Designing a minibinder for a DUF2958 protein

The target is a DUF2958 domain-containing protein from Mucilaginibacter.

Target sequence: MENKYPKLFTDEQFSKLIENGSDNSFEKDYPPVVKLFMTNTLCTWLISELDPGYPEIAFGLCDLGMGFPEMGSVSIQKLLDAEDFWRCIKRDNFFEGNYPLSVYAYAARRDEAITENETALKNAAKALKL

Starting binder sequence: MPNYTVESIDERDADGNRVITLVVTFVGDRGEFILVATEDDDGVITLEGTATADNGEFTDEDIDARNELYFLIYLLVNIR

Every structure here is computed, and every statement about binding rests on calculation rather than experiment.

What happens when Leu76, in the binder's helix, is mutated to Glu? The variant is expected to be a weaker binder than the starting design, which remains the template. Leu76 rests against the target's Leu64 and Phe68, whereas the Glu variant cannot be placed on the target with confidence. A likely reason is that a carboxylate gives up its water poorly, and these nonpolar neighbours offer nothing in return.

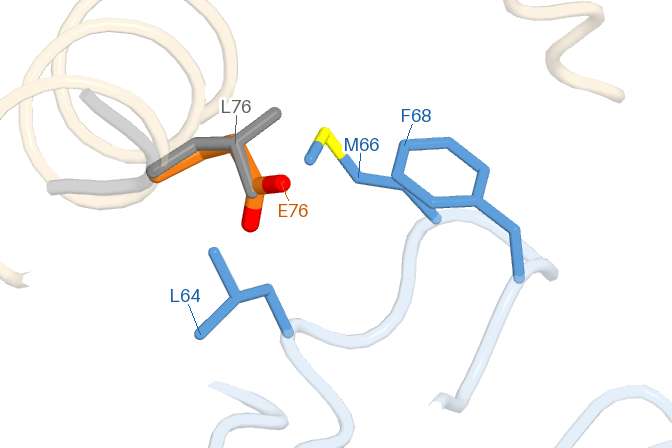
Leu76 to Glu beside the target's Leu64, Met66 and Phe68, with the old side chain gray, the new one orange and target residues blue. The close-ups each come from a single predicted structure, whose polar contacts are dashed; some don't hold up in repeat predictions, and the text doesn't count them.

How does the binder respond to Pro2 to Arg, in its N-terminal loop? The modelled interaction gets stronger, and this variant becomes the template. Pro2 has no lasting contact with the target, while Arg2 just reaches the target's Gly65. So light a touch hardly explains the gain, though replacing a rigid proline may let the chain end settle more comfortably.

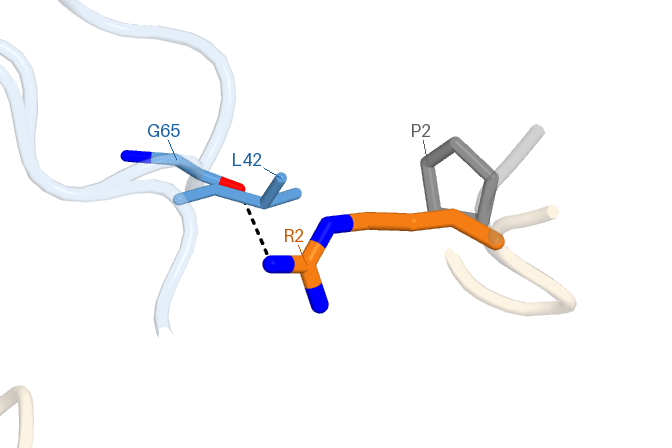
Pro2 to Arg, with the target's Leu42 and Gly65.

What follows from two mutations in the binder's helix, Phe71 to Gln and Ile79 to Gln? The pair is predicted to be very harmful, and the template is kept. Phe71 lies against the target's Met38 and Arg87. Ile79 nestles among the target's Trp45, Val74, Lys78 and Leu79, and its backbone hydrogen-bonds to that of the target's Ser75. With both glutamines, no reliable binding pose emerges. Polar amides are probably poor substitutes on these largely nonpolar surfaces, but the loss cannot be divided between them.

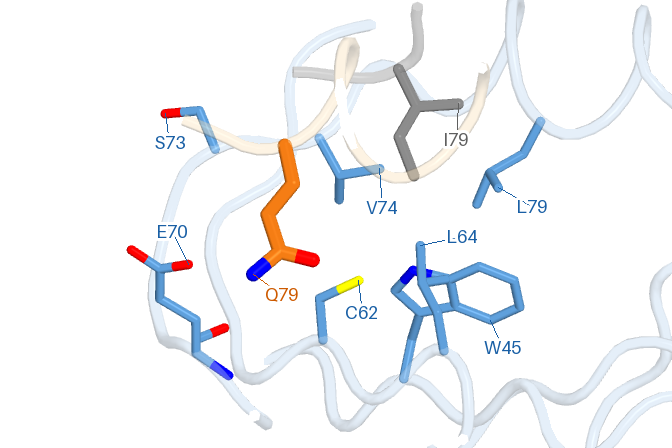
Ile79 to Gln, laid onto the template's pose, among target residues including Trp45, Val74 and Leu79.

What is the effect of Leu72 to Val, in the same helix? This variant is expected to be a much weaker binder and is set aside. Leu72 presses on the target's Met66, and with Val the binder's position becomes uncertain. Both side chains are hydrophobic, so shape is the probable issue: valine is shorter and branches next to the backbone, which also suits a helix less well.

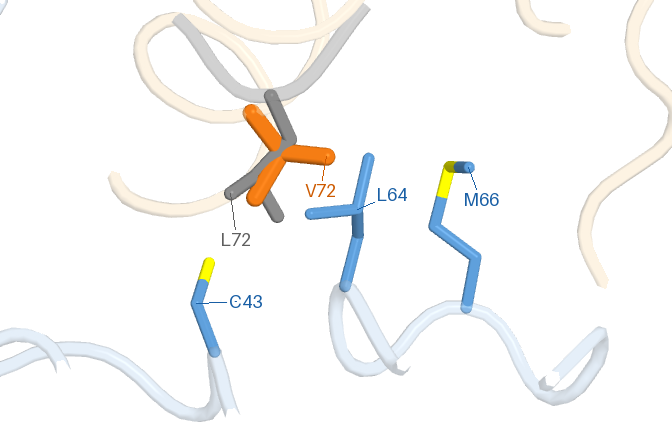
Leu72 to Val, with the target's Cys43, Leu64 and Met66.

How does the binder fare with Ser8 to Lys in its first strand and Asn78 to Phe in its helix? The modelled interaction gets stronger, and both mutations enter the template. Lys8 keeps serine's contact with the target's Phe68 and adds a salt bridge to the target's Glu70. Phe78 retains asparagine's backbone hydrogen bond to the target's Lys78, while its ring lies against that lysine and the neighbouring Asp81 and Ala82. The binder's Leu75 also gains contact with the target's Met38. Charge pairing and extra buried surface are both plausible benefits, and neither mutation can take the credit alone.

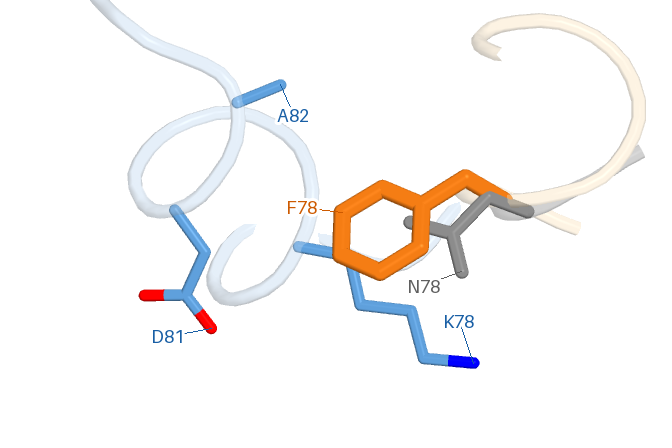
Asn78 to Phe, with the target's Lys78, Asp81 and Ala82.

What does Arg2 to Leu do in the binder's N-terminal loop? It is predicted to be harmless but no improvement, so Arg2 stays. In the current template, Arg2 hydrogen-bonds to the backbone of the target's Gly65, which Leu2 only brushes. That bond therefore seems dispensable, and the earlier gain may owe more to removing proline than to adding arginine.

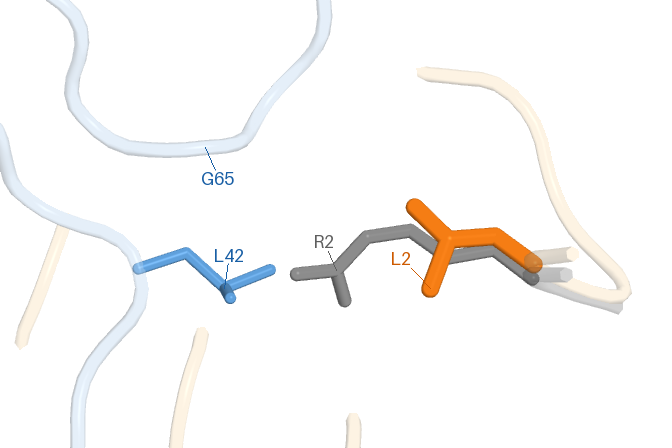
Arg2 to Leu, with the target's Leu42 and Gly65.

What comes of Leu72 to Phe in the helix, together with Arg80 to Lys at the binder's C-terminus? The modelled interaction gets much weaker, and neither is adopted. Phe72 keeps the contact with the target's Met66 and extends to its Thr41 and Cys43. Lys80 loses arginine's salt bridge to the target's Glu70, only skimming that residue, Ser73 and Lys78. The binder's Leu75 also leaves the target's Trp45. The larger ring may prop the helix out of place despite touching more residues, although the lost salt bridge could contribute too.

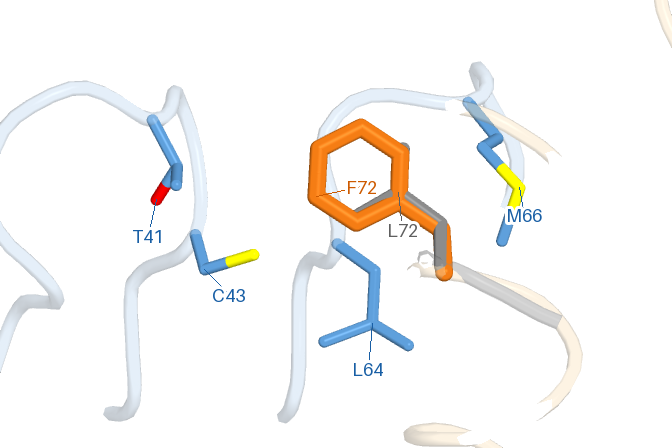
Leu72 to Phe, with the target's Thr41, Cys43, Leu64 and Met66.

What if the binder's Arg2 returns to Pro while Phe78 becomes Ser? The variant is expected to be a weaker binder, leaving the template unchanged. Pro2 loses the hydrogen bond to the target's Gly65. Ser78 still touches the target's Lys78, but gives up the backbone hydrogen bond and the contacts with Asp81 and Ala82. The whole binder shifts: its Glu39 and Glu68 form salt bridges with the target's Lys78 and Arg87, respectively, and its Leu76 meets the target's Met66, while its Leu22 and Leu75 lose nonpolar contacts. The new interactions apparently fail to repay the losses, to which either mutation may contribute.

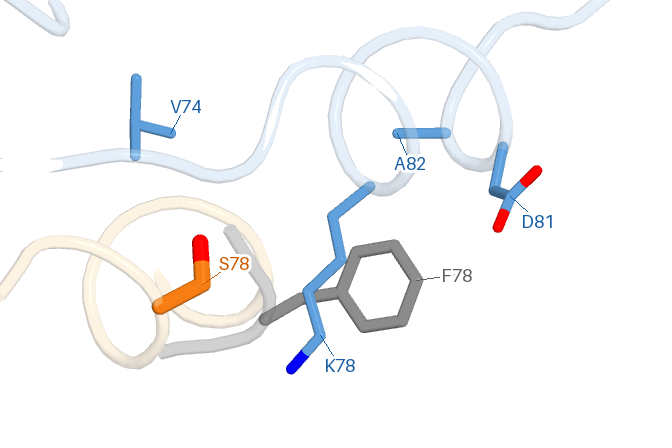
Phe78 to Ser, with the target's Val74, Lys78, Asp81 and Ala82.

What is the result of Ile79 to Gly, at the end of the binder's helix? The mutation is predicted to be very harmful and is dropped. The backbone hydrogen bond to the target's Ser75 survives, but all packing against its Trp45, Val74, Lys78 and Leu79 disappears. The binder's Leu75 also loses the target's Met38, and Phe78 loses the target's Asp81 and Ala82. This suggests that a bulky side chain here both fills a hydrophobic pocket and steadies its neighbours.

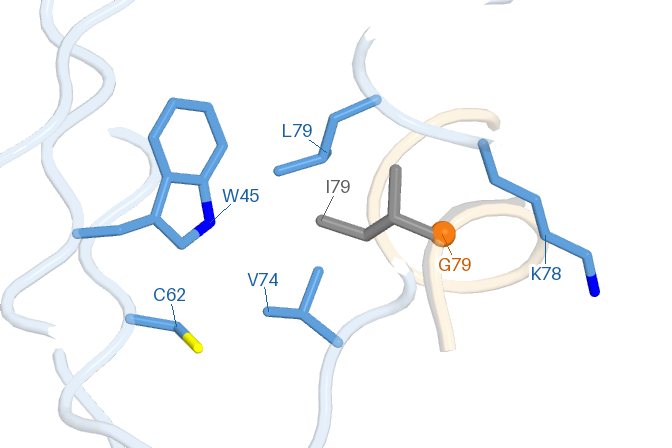
Ile79 to Gly, with the target's Trp45, Cys62, Val74, Lys78 and Leu79.

How do Lys8 to Leu in the binder's first strand and Phe71 to Ile in its helix work out? The modelled interaction gets much weaker, so the template stands. No dependable pose is found for this variant. Leucine cannot reproduce the salt bridge from Lys8 to the target's Glu70, and isoleucine lacks the flat ring that Phe71 sets against the target's Met38 and Arg87. Aromatic rings pair well with both methionine and arginine, so hydrophobicity alone may be insufficient, though the two effects are not separated.

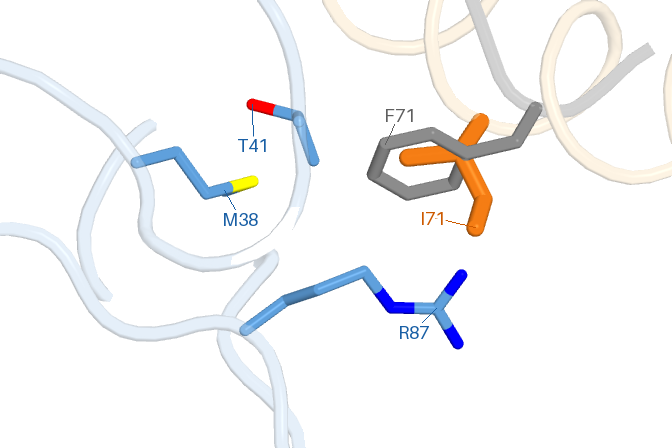
Phe71 to Ile, with the target's Met38, Thr41 and Arg87.

What about Met1 to Arg at the binder's N-terminus, with Val6 to Ala in its first strand? This variant is expected to be a stronger binder and takes over as the template. Neither Met1 nor Arg1 holds a contact with the target. Val6 leans on the target's Phe68, whereas Ala6 only grazes Phe68 and Met66, and the binder's Leu22 loses its contact with that methionine. The contacts do not explain the gain, and it is unclear which mutation supplies it.

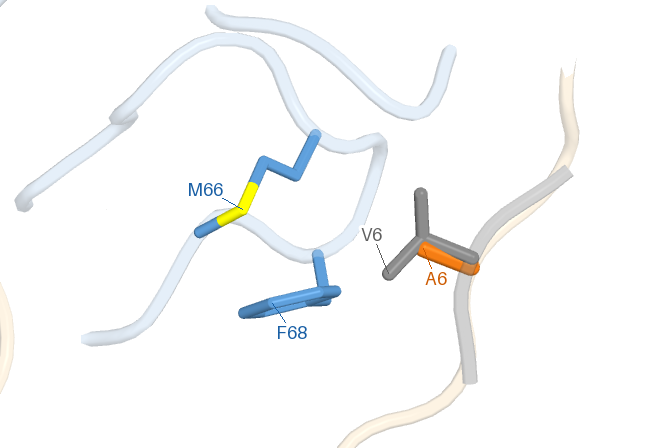
Val6 to Ala, with the target's Met66 and Phe68.

What changes with Glu7 to Arg and Gly43 to Glu, in the binder's first and fourth strands? The pair is predicted to be harmless, without enough benefit to be carried forward. Neither original residue engages the target consistently. Arg7 comes just within reach of the target's Phe68, and Glu43 of the target's Lys78, while the binder's Leu22 regains the target's Met66. The new charges probably stay mostly in water, where they matter little.

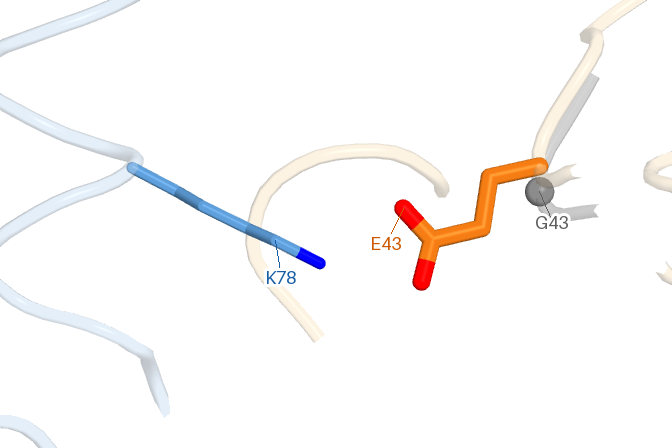
Gly43 to Glu, with the target's Lys78.

How does the binder's helix take Phe71 to Lys with Leu75 to Phe? The modelled interaction gets much weaker, and both are discarded. Lys71 replaces the ring's packing on the target's Met38 and Arg87 with a positive charge near that arginine, which should be repulsive. Leu75 touches the target's Met38 and Trp45; Phe75 keeps Met38 but trades Trp45 for Cys43, Leu64 and Ala82. The binder's Leu22 and Leu76 gain contacts, yet its Ile79 loses the target's Trp45 and its Phe78 loses the target's Asp81 and Ala82. Repulsion, crowding or both could be responsible.

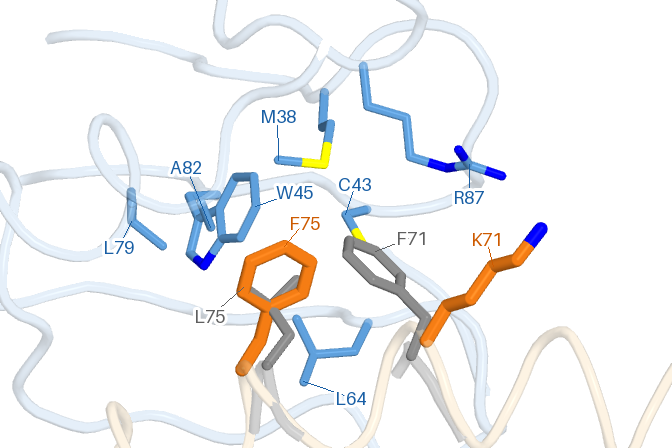
Leu75 to Phe and Phe71 to Lys, with target residues including Met38, Trp45 and Arg87.

What do Leu72 to Ala and Phe78 to Tyr do to the helix's fit? Together they are predicted to be very harmful, and the template is retained. Tyr78 preserves the contacts of Phe78, and Ala72 still touches the target's Met66, as well as its Leu64. The binder's Arg2 and Tyr4 gain hydrogen bonds to the target's backbone at Glu112 and Gly65, respectively, and Leu22 reaches the target's Met66, but Leu75 loses the target's Met38. These contacts explain little of the drop. Given the valine result, shrinking Leu72 is the likelier cause, though the added hydroxyl is not cleared.

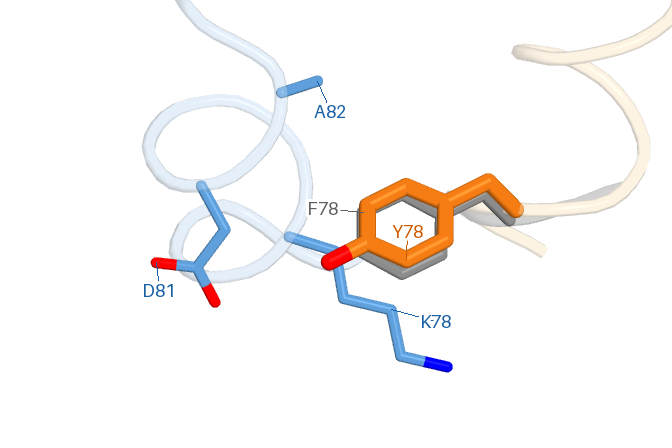
Phe78 to Tyr, with the target's Lys78, Asp81 and Ala82.

Where do Leu69 to Phe and Leu75 to Lys, both in the helix, leave the binder? It is expected to be a much weaker binder, so both leucines stay. In the template, Leu69 contacts the target's Met66, and Leu75 its Met38 and Trp45; the variant has no well-defined place on the target. Burying lysine's charge on that nonpolar surface is probably costly, and the larger ring at 69 may also fit badly.

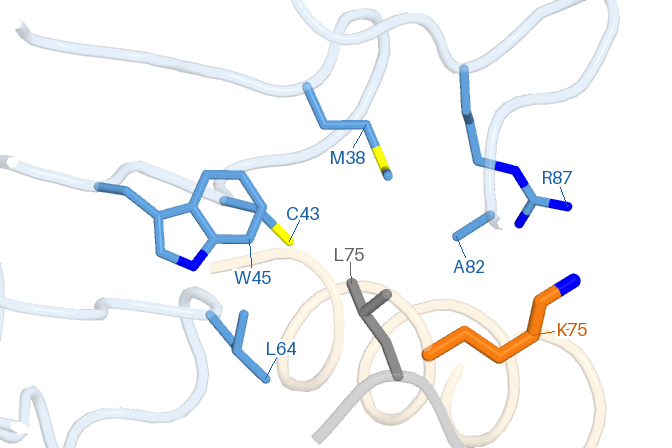
Leu75 to Lys, laid onto the template's pose, with target residues including Met38, Trp45 and Leu64.

What happens with Tyr4 to Glu in the binder's first strand and Leu75 to Tyr in its helix? The modelled interaction gets much weaker, and the template carries on. Again, the binder cannot be positioned with confidence. Tyr4 only skirts the target's Gly65 and Met66, so suspicion falls more on Tyr75, which would bring extra bulk and a hydroxyl to the target's Met38 and Trp45. Glu4 could nevertheless unsettle the binder's own fold.

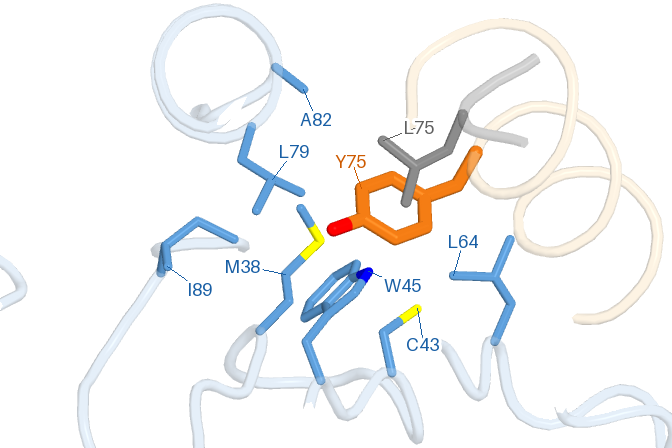
Leu75 to Tyr, laid onto the template's pose, with target residues including Met38, Cys43 and Trp45.

What is the outcome of Ile63 to Arg and Ala65 to Ser, early in the binder's helix? The mutations are predicted to be harmless, with no clear gain, and are not kept. Neither position holds a target contact before or after, which probably explains the tolerance. A new hydrogen bond from the binder's Arg80 to the backbone of the target's Ser73 makes no evident difference.

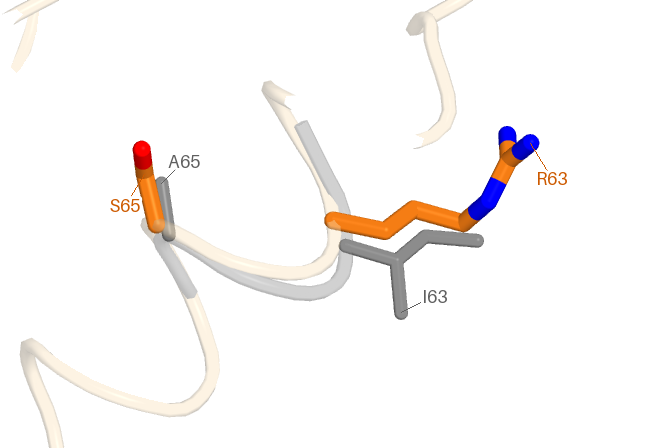
Ile63 to Arg and Ala65 to Ser, with no target residue near enough to draw.

How does Leu72 to Phe behave alongside Phe78 to Asn in the binder's helix? This variant is expected to be a much weaker binder and is rejected. Phe72 again spreads from the target's Met66 to its Thr41 and Cys43. Asn78 keeps the backbone hydrogen bond to the target's Lys78 but loses the ring's packing, and the binder's Leu75 slips off the target's Met38. Both Phe72 variants disturb Leu75, which is consistent with crowding, although each carries a second mutation that may share the blame.

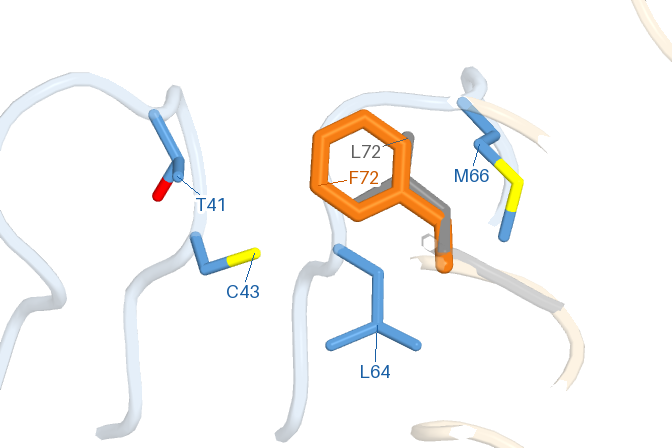
Leu72 to Phe, shown against the target's Thr41, Cys43, Leu64 and Met66.

What results from Ile79 to Tyr and Arg80 to Phe at the binder's C-terminal end? The modelled interaction stays about the same, and the template is not replaced. Tyr79 hydrogen-bonds to the target's Trp45 and packs against its Cys62, Leu64 and Val74, giving up the contacts with its Ser75, Lys78 and Leu79. Arg80 scarcely meets the target's Ser73 in this template, whereas Phe80 rests on Ser73 and Ile57 and forms a backbone hydrogen bond with the serine. The binder's Leu75 moves from the target's Met38 and Trp45 to its Leu64, with smaller changes nearby. Gains and losses appear to balance, suggesting another way to fill this site.

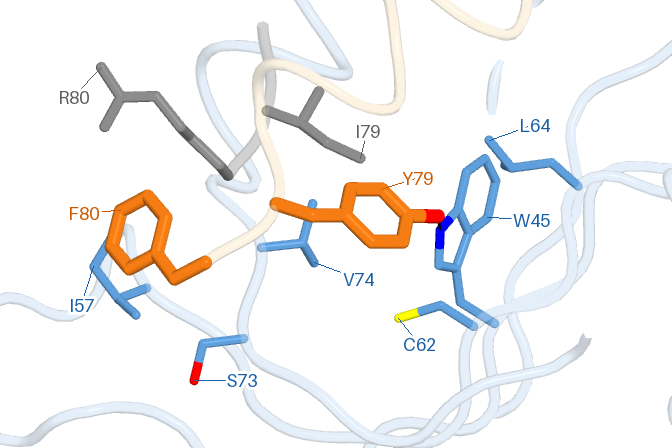
Ile79 to Tyr and Arg80 to Phe, with the template laid onto the new pose and target residues including Trp45, Ile57, Ser73 and Val74.

The best design overall carries Met1 to Arg, Pro2 to Arg, Val6 to Ala, Ser8 to Lys and Asn78 to Phe. It is expected to be a much stronger binder than the starting design, and its interface is modelled with confidence.

Its sequence is: RRNYTAEKIDERDADGNRVITLVVTFVGDRGEFILVATEDDDGVITLEGTATADNGEFTDEDIDARNELYFLIYLLVFIR

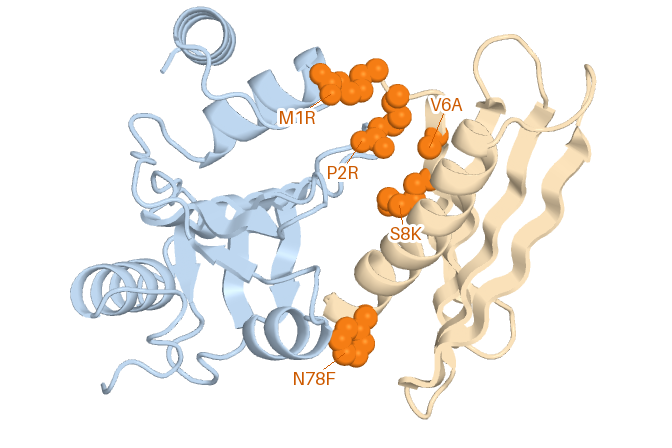
The whole final complex, with the target pale blue, the binder pale orange and side chains that differ from the start as orange spheres.

For this target, the predictions favor a binder helix with a closely fitted hydrophobic face. Single mutations give the clearest evidence: Leu72 against the target's Met66, a nonpolar Leu76 against its Leu64, and a bulky residue at 79 beside its Trp45 and Val74. Isoleucine serves at 79, and tyrosine does about as well when paired with Phe80. Paired mutations also point to Phe71 against the target's Met38 and Arg87, Leu75 against its Met38 and Trp45, and Phe78 against its Lys78, Asp81 and Ala82. The binder's Leu69 and Leu22 complete the packing on the target's Met66 and Phe68.

At the rim, the predictions favor the binder's Lys8 opposite the target's Glu70, and Arg or Leu over Pro at binder position 2. Arg1 and Ala6 are favored as a pair, for no clear structural reason. The changes to avoid are charged or small polar side chains on the helix's contact face, a positive charge beside the target's Arg87, removal of the side chain at 79, a smaller residue at 72 and, less certainly, aromatic rings at 72 or 75.